User: The target is the Na+-translocating membrane potential-generating system MpsC domain-containing protein, from bacteria.

Target sequence: MINEIKKNGKIIDELVTFFLKKKYHQLKMDLNYSQEKTIITIFLGKLTDREFDLIKECFSQKRDRAMEEYGWVLMGESEVSAELNLVGMCVDEFRMERIEEDFVMIELTRYH

Starting antibody Fv: VH: DVQLKQSGPGLVQPSQSLSITCTVSGFPLTKHHIHWVRQSPGKGLEWLGVIWAGGTTNYNAAFISRLTISKDNSKSQVFFKMNSLQANDTGIYYCGRSYSYSLILYWGQGTSVTVSS VL: DIQMTQTTSSLSASLGDRVTISCRASQDINIHLNWYQQKPDGTVKLLIYYTSNLKSGVPSRFSGSGSGTDYSLTISNLEQEDIATYFCQQSRELPATFGGGTKLEIK

Co-folded model of the target and the binder:
Amino acid sequence: MINEIKKNGKIIDELVTFFLKKKYHQLKMDLNYSQEKTIITIFLGKLTDREFDLIKECFSQKRDRAMEEYGWVLMGESEVSAELNLVGMCVDEFRMERIEEDFVMIELTRYH
Amino acid sequence: DVQLKQSGPGLVQPSQSLSITCTVSGFPLTKHHIHWVRQSPGKGLEWLGVIWAGGTTNYNAAFISRLTISKDNSKSQVFFKMNSLQANDTGIYYCGRSYSYSLILYWGQGTSVTVSS
Amino acid sequence: DIQMTQTTSSLSASLGDRVTISCRASQDINIHLNWYQQKPDGTVKLLIYYTSNLKSGVPSRFSGSGSGTDYSLTISNLEQEDIATYFCQQSRELPATFGGGTKLEIK
Repeated sequence: MINEIKKNGKIIDELVTFFLKKKYHQLKMDLNYSQEKTIITIFLGKLTDREFDLIKECFSQKRDRAMEEYGWVLMGESEVSAELNLVGMCVDEFRMERIEEDFVMIELTRYH
Repeated sequence: DVQLKQSGPGLVQPSQSLSITCTVSGFPLTKHHIHWVRQSPGKGLEWLGVIWAGGTTNYNAAFISRLTISKDNSKSQVFFKMNSLQANDTGIYYCGRSYSYSLILYWGQGTSVTVSS
Repeated sequence: DIQMTQTTSSLSASLGDRVTISCRASQDINIHLNWYQQKPDGTVKLLIYYTSNLKSGVPSRFSGSGSGTDYSLTISNLEQEDIATYFCQQSRELPATFGGGTKLEIK
């Protein structure tokens, strides 16, 4: 329980750091925390098709709880693109959609 | 400039078929999904079905036996056909574009359908 | 199927008022809640998507909030052009489902 709160903090740090470094200075985030799971929803402005596909690839990887433990240690120490891969290692499900030409939604689900 | 323009009849006899063409502009049908929704006095807004960008479809279970949605990507047209209309099928029928699952970003103008003797 | 409920079917308010329209889902839809405006002529447009994101071109006097099963649309500083019926809709799963609508009139 307490570990999950700290883990979510690390994930939020990585996400905010990544998107601000990419100069997405206006982003909205919603976090829904429960005993069973955490759902993080991110709303961004316009992404190029290449940016969209790169981010989608980072979150498409299968969660491996053993590898995830390395991810918690490494978060905050890697290159920007590698930072999203660390988040991707901790996520069970994702949904990523264009809503408008200028607006993208990313939803990450992590079971505890 | 996204537009969805609908054509089709206003008055339909009982047991006849309804056909509506939704002609789209400002976006390709190969990258977007087209939903159909109707509004009736008795049931309000009801989702009827979707044709996905890839060409497959999903239908509301209540309509699957009499509803067909198809499209022609090169003509930017989506075709709605519903068979065996009855009086309770009276209402306004809309097509709508989604980029995402079932969030309808843009709506057609609606096709008013009256089923009467 | 997820049931969407708008308990207020009709609402009268004065110009300049703040109006709040409620919507409840039968199960958790985790912010997958959208608001549509239907004008008297039958024209429908999206106002708010994913609970609180304003569609481009929609006046900022419209706002949305909520979580879980309970959501609301707020119109501040009501104007004549806001005469319409307002529908909530969940986009969490298919079939998409709509609330019964709230008809807003200016008294």

Reply: All structures and outcomes here come from computation, and none has been measured.

User: With each chain numbered sequentially, H: and L: marking the antibody's heavy and light chains and target residues unprefixed, how does H:S100D with L:N53F fare?

Reply: It comes out about level in the prediction. In CDR-L2, L:F53 gives up the asparagine's hydrogen bond to K28 and rests against K28, F43 and F103. In CDR-H3, H:D100 lies against E97 as the serine does. H:Y99 gains contact with E100, while L:S56 loses its hydrogen bond there. Gains and losses may cancel, and the starting design remains the current lead.

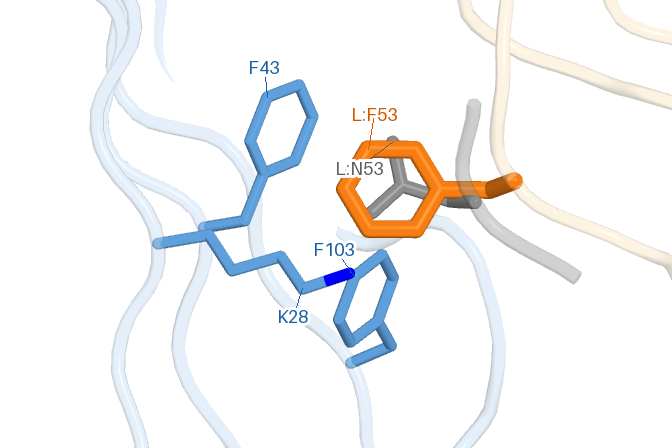
L:N53F beside K28, F43 and F103, with the old side chain gray, the new one orange and target residues blue. These views use one predicted model apiece and draw its polar contacts as dashes; a bond that most other predictions lack is treated as absent in the text.

User: What about H:K31R, H:Y99K and L:N30R?

Reply: This candidate falls far behind, with no reliably predicted placement. In the current lead, H:K31 in CDR-H1 has no stable contact, H:Y99 leans on R98, and L:N30 in CDR-L1 touches I39 and hydrogen-bonds to N32 and E107. A lysine near R98 could be repelled, but the replacements cannot be judged separately.

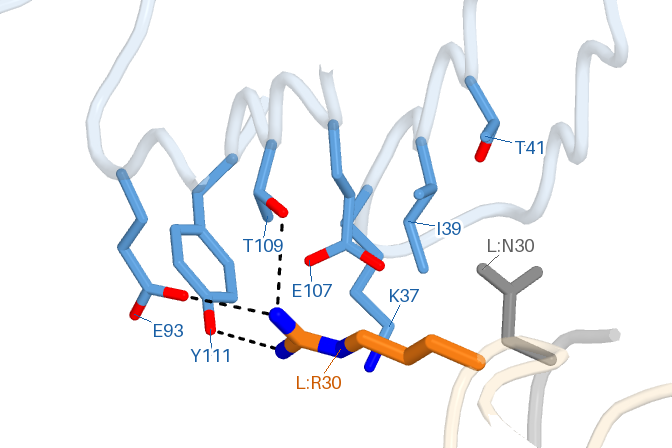
L:N30R with target residues including K37, I39, E107 and T109.

User: And H:L105R, L:H32Q and L:S91N?

Reply: They also come out far behind, and the model cannot settle on a complex. H:L105 in CDR-H3 normally covers I99 and E100. L:H32 in CDR-L1 lies against R95 and hydrogen-bonds to E107, while L:S91 in CDR-L3 only grazes R95. Putting a charge beside nonpolar I99, or losing the histidine ring, could be costly.

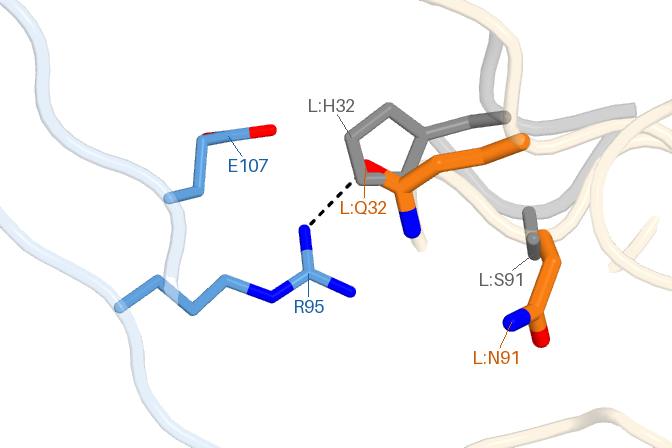
L:H32Q and L:S91N near R95 and E107.

User: Suppose H:S100D is paired with L:N30R?

Reply: The prediction puts the pair far behind. No dependable structure shows what becomes of the contacts with E97, N32, I39 and E107. Since H:S100D is tolerated alongside L:N53F, suspicion falls on the long, charged L:R30 in this setting.

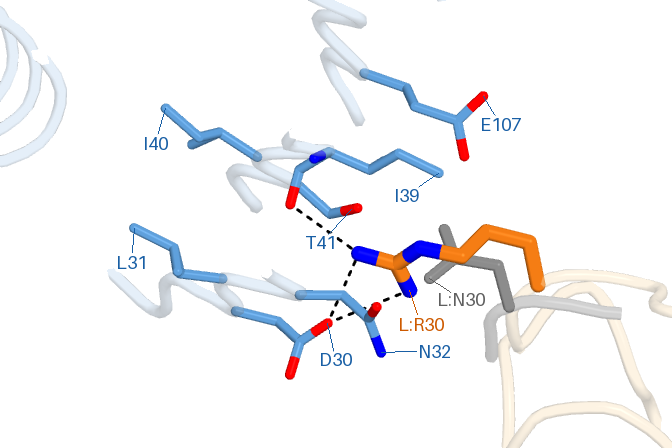
L:N30R with target residues including N32, I39, T41 and E107.

User: How do H:Y101F, L:N30R and L:N53F do together?

Reply: Far behind again, with the placement uncertain. H:Y101 in CDR-H3 only brushes E97 in the current lead, and L:N53F is tolerated in an earlier candidate, so L:N30R is the recurring suspect. The antibody already holds L:R92 close to the target's R95, and another arginine may concentrate too much positive charge there.

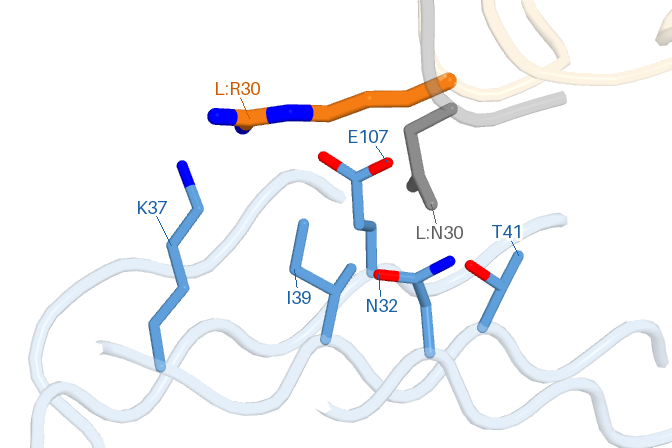
L:N30R amid N32, K37, I39, T41 and E107.

User: What happens with H:Y99E and L:N53V?

Reply: This candidate comes out ahead in the prediction and becomes the current lead. Position H:99 shifts its contact from R98 to I99. L:V53 drops the hydrogen bond to K28 but stays against F43 and F103, whose rings plausibly suit a nonpolar neighbor. In CDR-L2, L:Y50 exchanges I99 for F103, and in CDR-L1, L:I31 leaves D30. Either replacement could account for the gain.

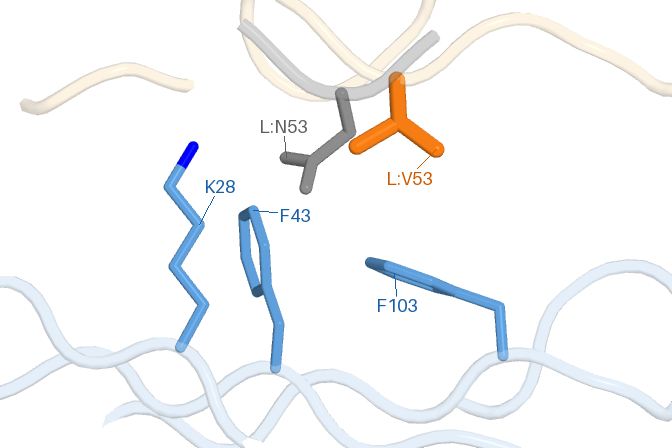
L:N53V beside K28, F43 and F103.

User: On that background, what of H:H32Y, H:Y101G and L:I31V?

Reply: They finish roughly even, so the current lead stays. Position H:32 in CDR-H1 has no lasting contact either way. Glycine at H:101 removes the tyrosine's contact with R95, and the shorter L:V31 loses F43 and scarcely reaches T41. L:H32 also loses packing against E107, and L:S91 its backbone hydrogen bond to R95. A new hydrogen bond from H:E99 to the backbone of E100 may compensate.

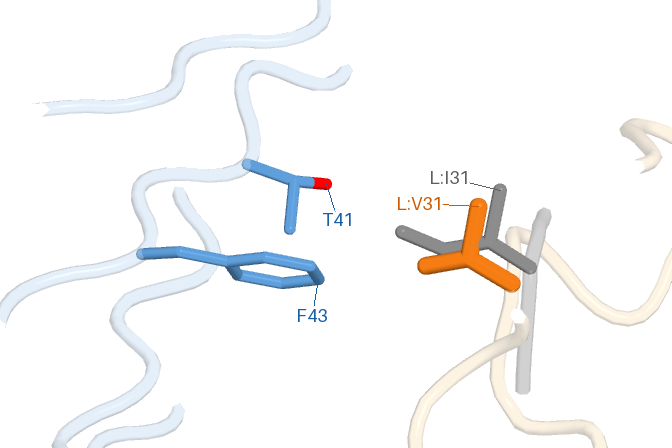
L:I31V next to T41 and F43.

User: How about L:Y49R, L:L54T and L:R92Q?

Reply: That set lands far behind, without a trustworthy predicted complex. In the current lead, the framework residue L:Y49 covers I99 and F103 and hydrogen-bonds to E100, a combination arginine may struggle to reproduce. L:L54 in CDR-L2 hardly meets E100. L:R92 in CDR-L3 makes a backbone hydrogen bond to R95 and a salt bridge with E107, and glutamine cannot keep that bridge.

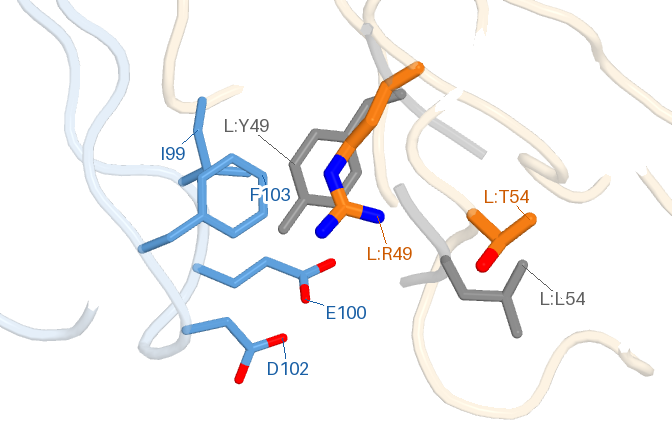
L:Y49R and L:L54T with I99, E100, D102 and F103.

User: And H:E99W, L:N30H and L:Y49M?

Reply: The candidate comes out far behind in the prediction. H:W99 moves from I99 to R98. L:H30 touches N32 and I39 but lacks the hydrogen bond to E107. L:M49 keeps I99 while losing F103 and the hydrogen bond to E100. L:I31 also leaves F43, and L:Y50 trades F103 for I99. Reduced coverage of the phenylalanines and lost bonds to the glutamates are both plausible causes.

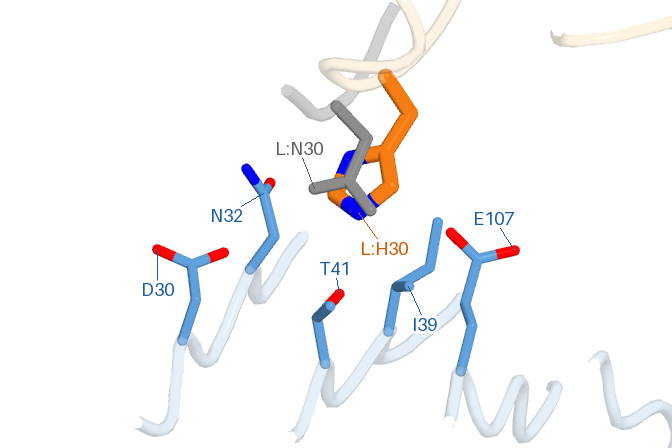
L:N30H with D30, N32, I39, T41 and E107.

User: What do H:S100D, H:L103I and L:V53F give?

Reply: They come out ahead, and all are carried into the current lead. H:D100 still touches E97 but now also reaches R98, forming a salt bridge and a hydrogen bond to its backbone. H:I103 in CDR-H3 keeps the leucine's contact with I99. The larger L:F53 spans K28, F43 and F103, while L:Y49 adds packing against E100 and L:Y50 regains I99. H:D100 and L:F53 together only draw level on the starting design, so their value seems to depend on H:E99, H:I103 or both.

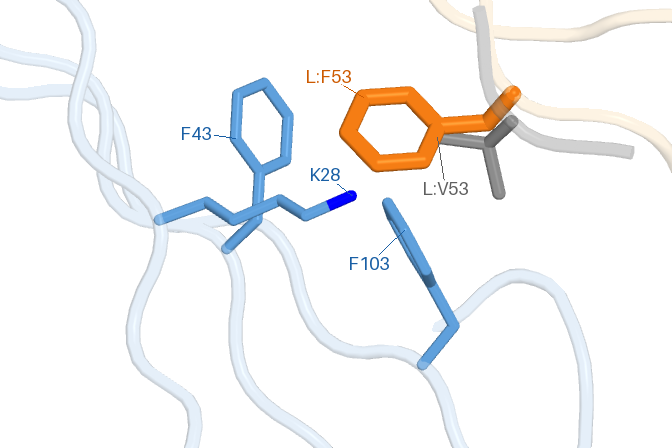
L:V53F against K28, F43 and F103.

User: Where do L:F53Y and L:S56F end up?

Reply: Behind the current lead in the prediction. L:Y53 meets the same residues as the phenylalanine. At L:56 in CDR-L2, the backbone hydrogen bond to E100 survives, but the other one goes, as expected on removing serine's hydroxyl. H:D100 also loses its salt bridge with R98, H:I103 its contact with I99, and L:Y49 its packing against E100. The bulky L:F56 may unsettle this edge, though the new hydroxyl at L:53 could contribute.

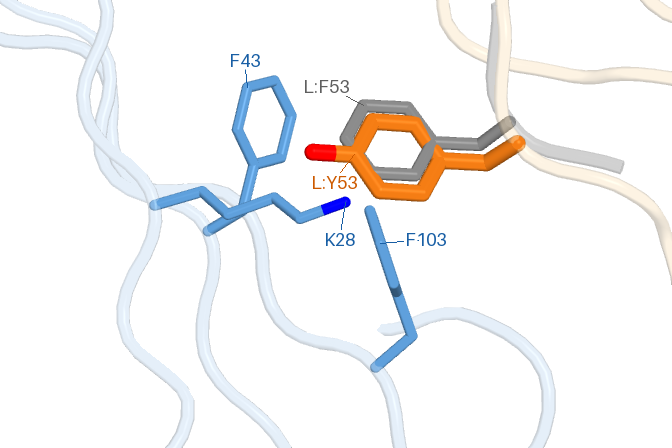
L:F53Y beside K28, F43 and F103.

User: What if the replacements are L:Y50K, L:F53R and L:R92E?

Reply: The candidate drops far behind, and its position on the target is unresolved. In the current lead, L:Y50 lies across F43, I99, F103 and M105 and hydrogen-bonds to E97, with L:F53 alongside. Exchanging both rings for positive charges probably suits this greasy patch poorly. L:E92 also puts an acid where arginine pairs with E107.

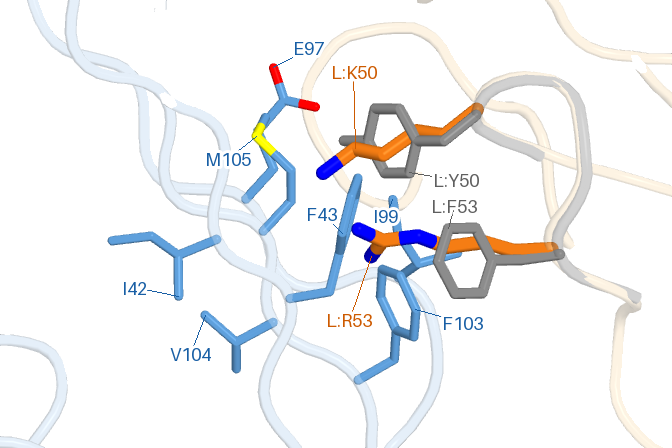
L:Y50K and L:F53R laid onto the earlier design's pose, with target residues including F43, E97, I99, F103 and M105.

User: How does the prediction treat H:I103V, H:L105F and L:I31V?

Reply: It places them far behind, with no convincing arrangement. The original side chains meet I99, E100, and T41 with F43, respectively. L:I31V appears earlier in a level candidate, which points tentatively to the heavy chain: valine may be too short or phenylalanine too bulky. The contacts alone do not explain so large a drop.

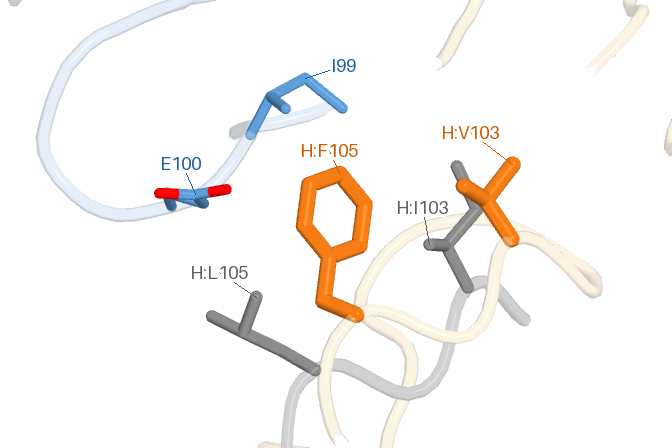
H:L105F and H:I103V near I99 and E100.

User: And H:L105I, L:N30L and L:Y50I?

Reply: This combination trails by a wide margin and yields no reliable complex. H:I105 changes the branching beside E100. L:L30 cannot make the asparagine's hydrogen bonds to N32 and E107. L:I50 stays nonpolar but lacks both the broad ring and the hydroxyl available to E97, so hydrophobicity alone may not suffice there.

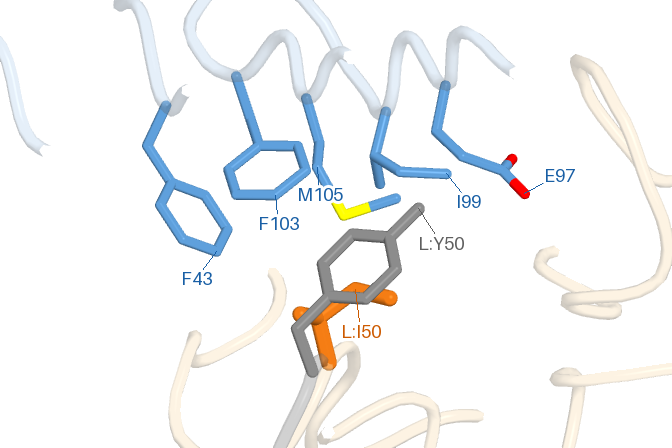
L:Y50I with F43, E97, I99, F103 and M105.

User: What about L:N30R, L:T51I and L:R92Y?

Reply: This candidate comes out ahead and becomes the current lead. L:R30 gives up the hydrogen bond to N32, keeps I39, forms a salt bridge with E107 and hydrogen-bonds to T109, despite positive K37 nearby. L:Y92 retains the backbone hydrogen bond to R95, while shedding the like-charge pairing with it and the bridge to E107. L:I51 in CDR-L2, like the threonine, has no stable contact, and L:I31 gains M105.

Every earlier candidate with L:N30R still has L:R92. A reasonable inference is that this region accommodates one arginine, best placed at L:30, although other positions differ too.

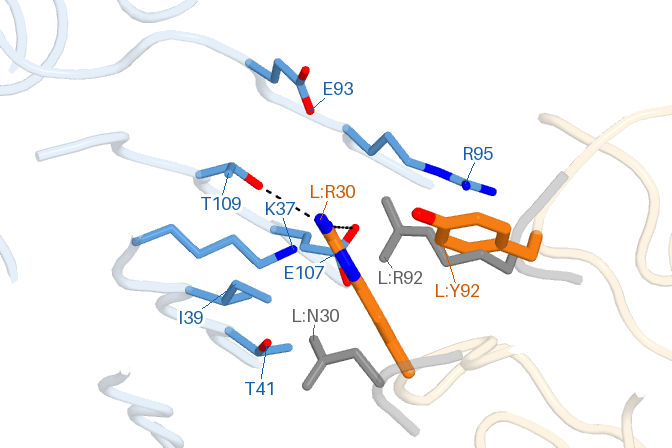
L:N30R and L:R92Y with target residues including K37, I39, R95, E107 and T109.

User: Which design is best overall?

Reply: That last one, which comes out far ahead of the start with a confidently predicted interface. It carries H:Y99E, H:S100D, H:L103I, L:N30R, L:T51I, L:N53F and L:R92Y.

Final sequence: VH: DVQLKQSGPGLVQPSQSLSITCTVSGFPLTKHHIHWVRQSPGKGLEWLGVIWAGGTTNYNAAFISRLTISKDNSKSQVFFKMNSLQANDTGIYYCGRSEDYSIILYWGQGTSVTVSS VL: DIQMTQTTSSLSASLGDRVTISCRASQDIRIHLNWYQQKPDGTVKLLIYYISFLKSGVPSRFSGSGSGTDYSLTISNLEQEDIATYFCQQSYELPATFGGGTKLEIK

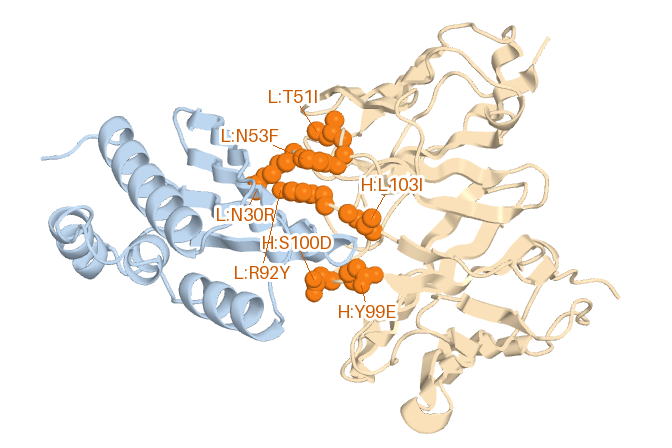
The whole final complex, with the target pale blue, the binder pale orange and side chains that differ from the start as orange spheres.

User: So what does this target want from a binder?

Reply: The predictions favor covering its strand residues F43, I99, F103 and M105 with rings at L:Y49, L:Y50 and L:F53, supported by aliphatic L:I31 and H:I103. The tyrosines also offer hydrogen bonds to E100 and E97.

Around that patch, they favor matched polar partners: acidic H:D100 for R98, with H:E99 beside it, small L:S56 for E100, and L:H32 and L:R30 for E107. Near R95, they favor neutral L:Y92 and backbone hydrogen bonds from L:91 and L:92. H:K31 adds a modelled salt bridge with D49.

They argue against replacing the central tyrosines, putting charges on the nonpolar patch, adding bulk at L:56, changing H:L105, or keeping arginines at both L:30 and L:92. Because every candidate combines replacements, these preferences are inferences about side chains working together.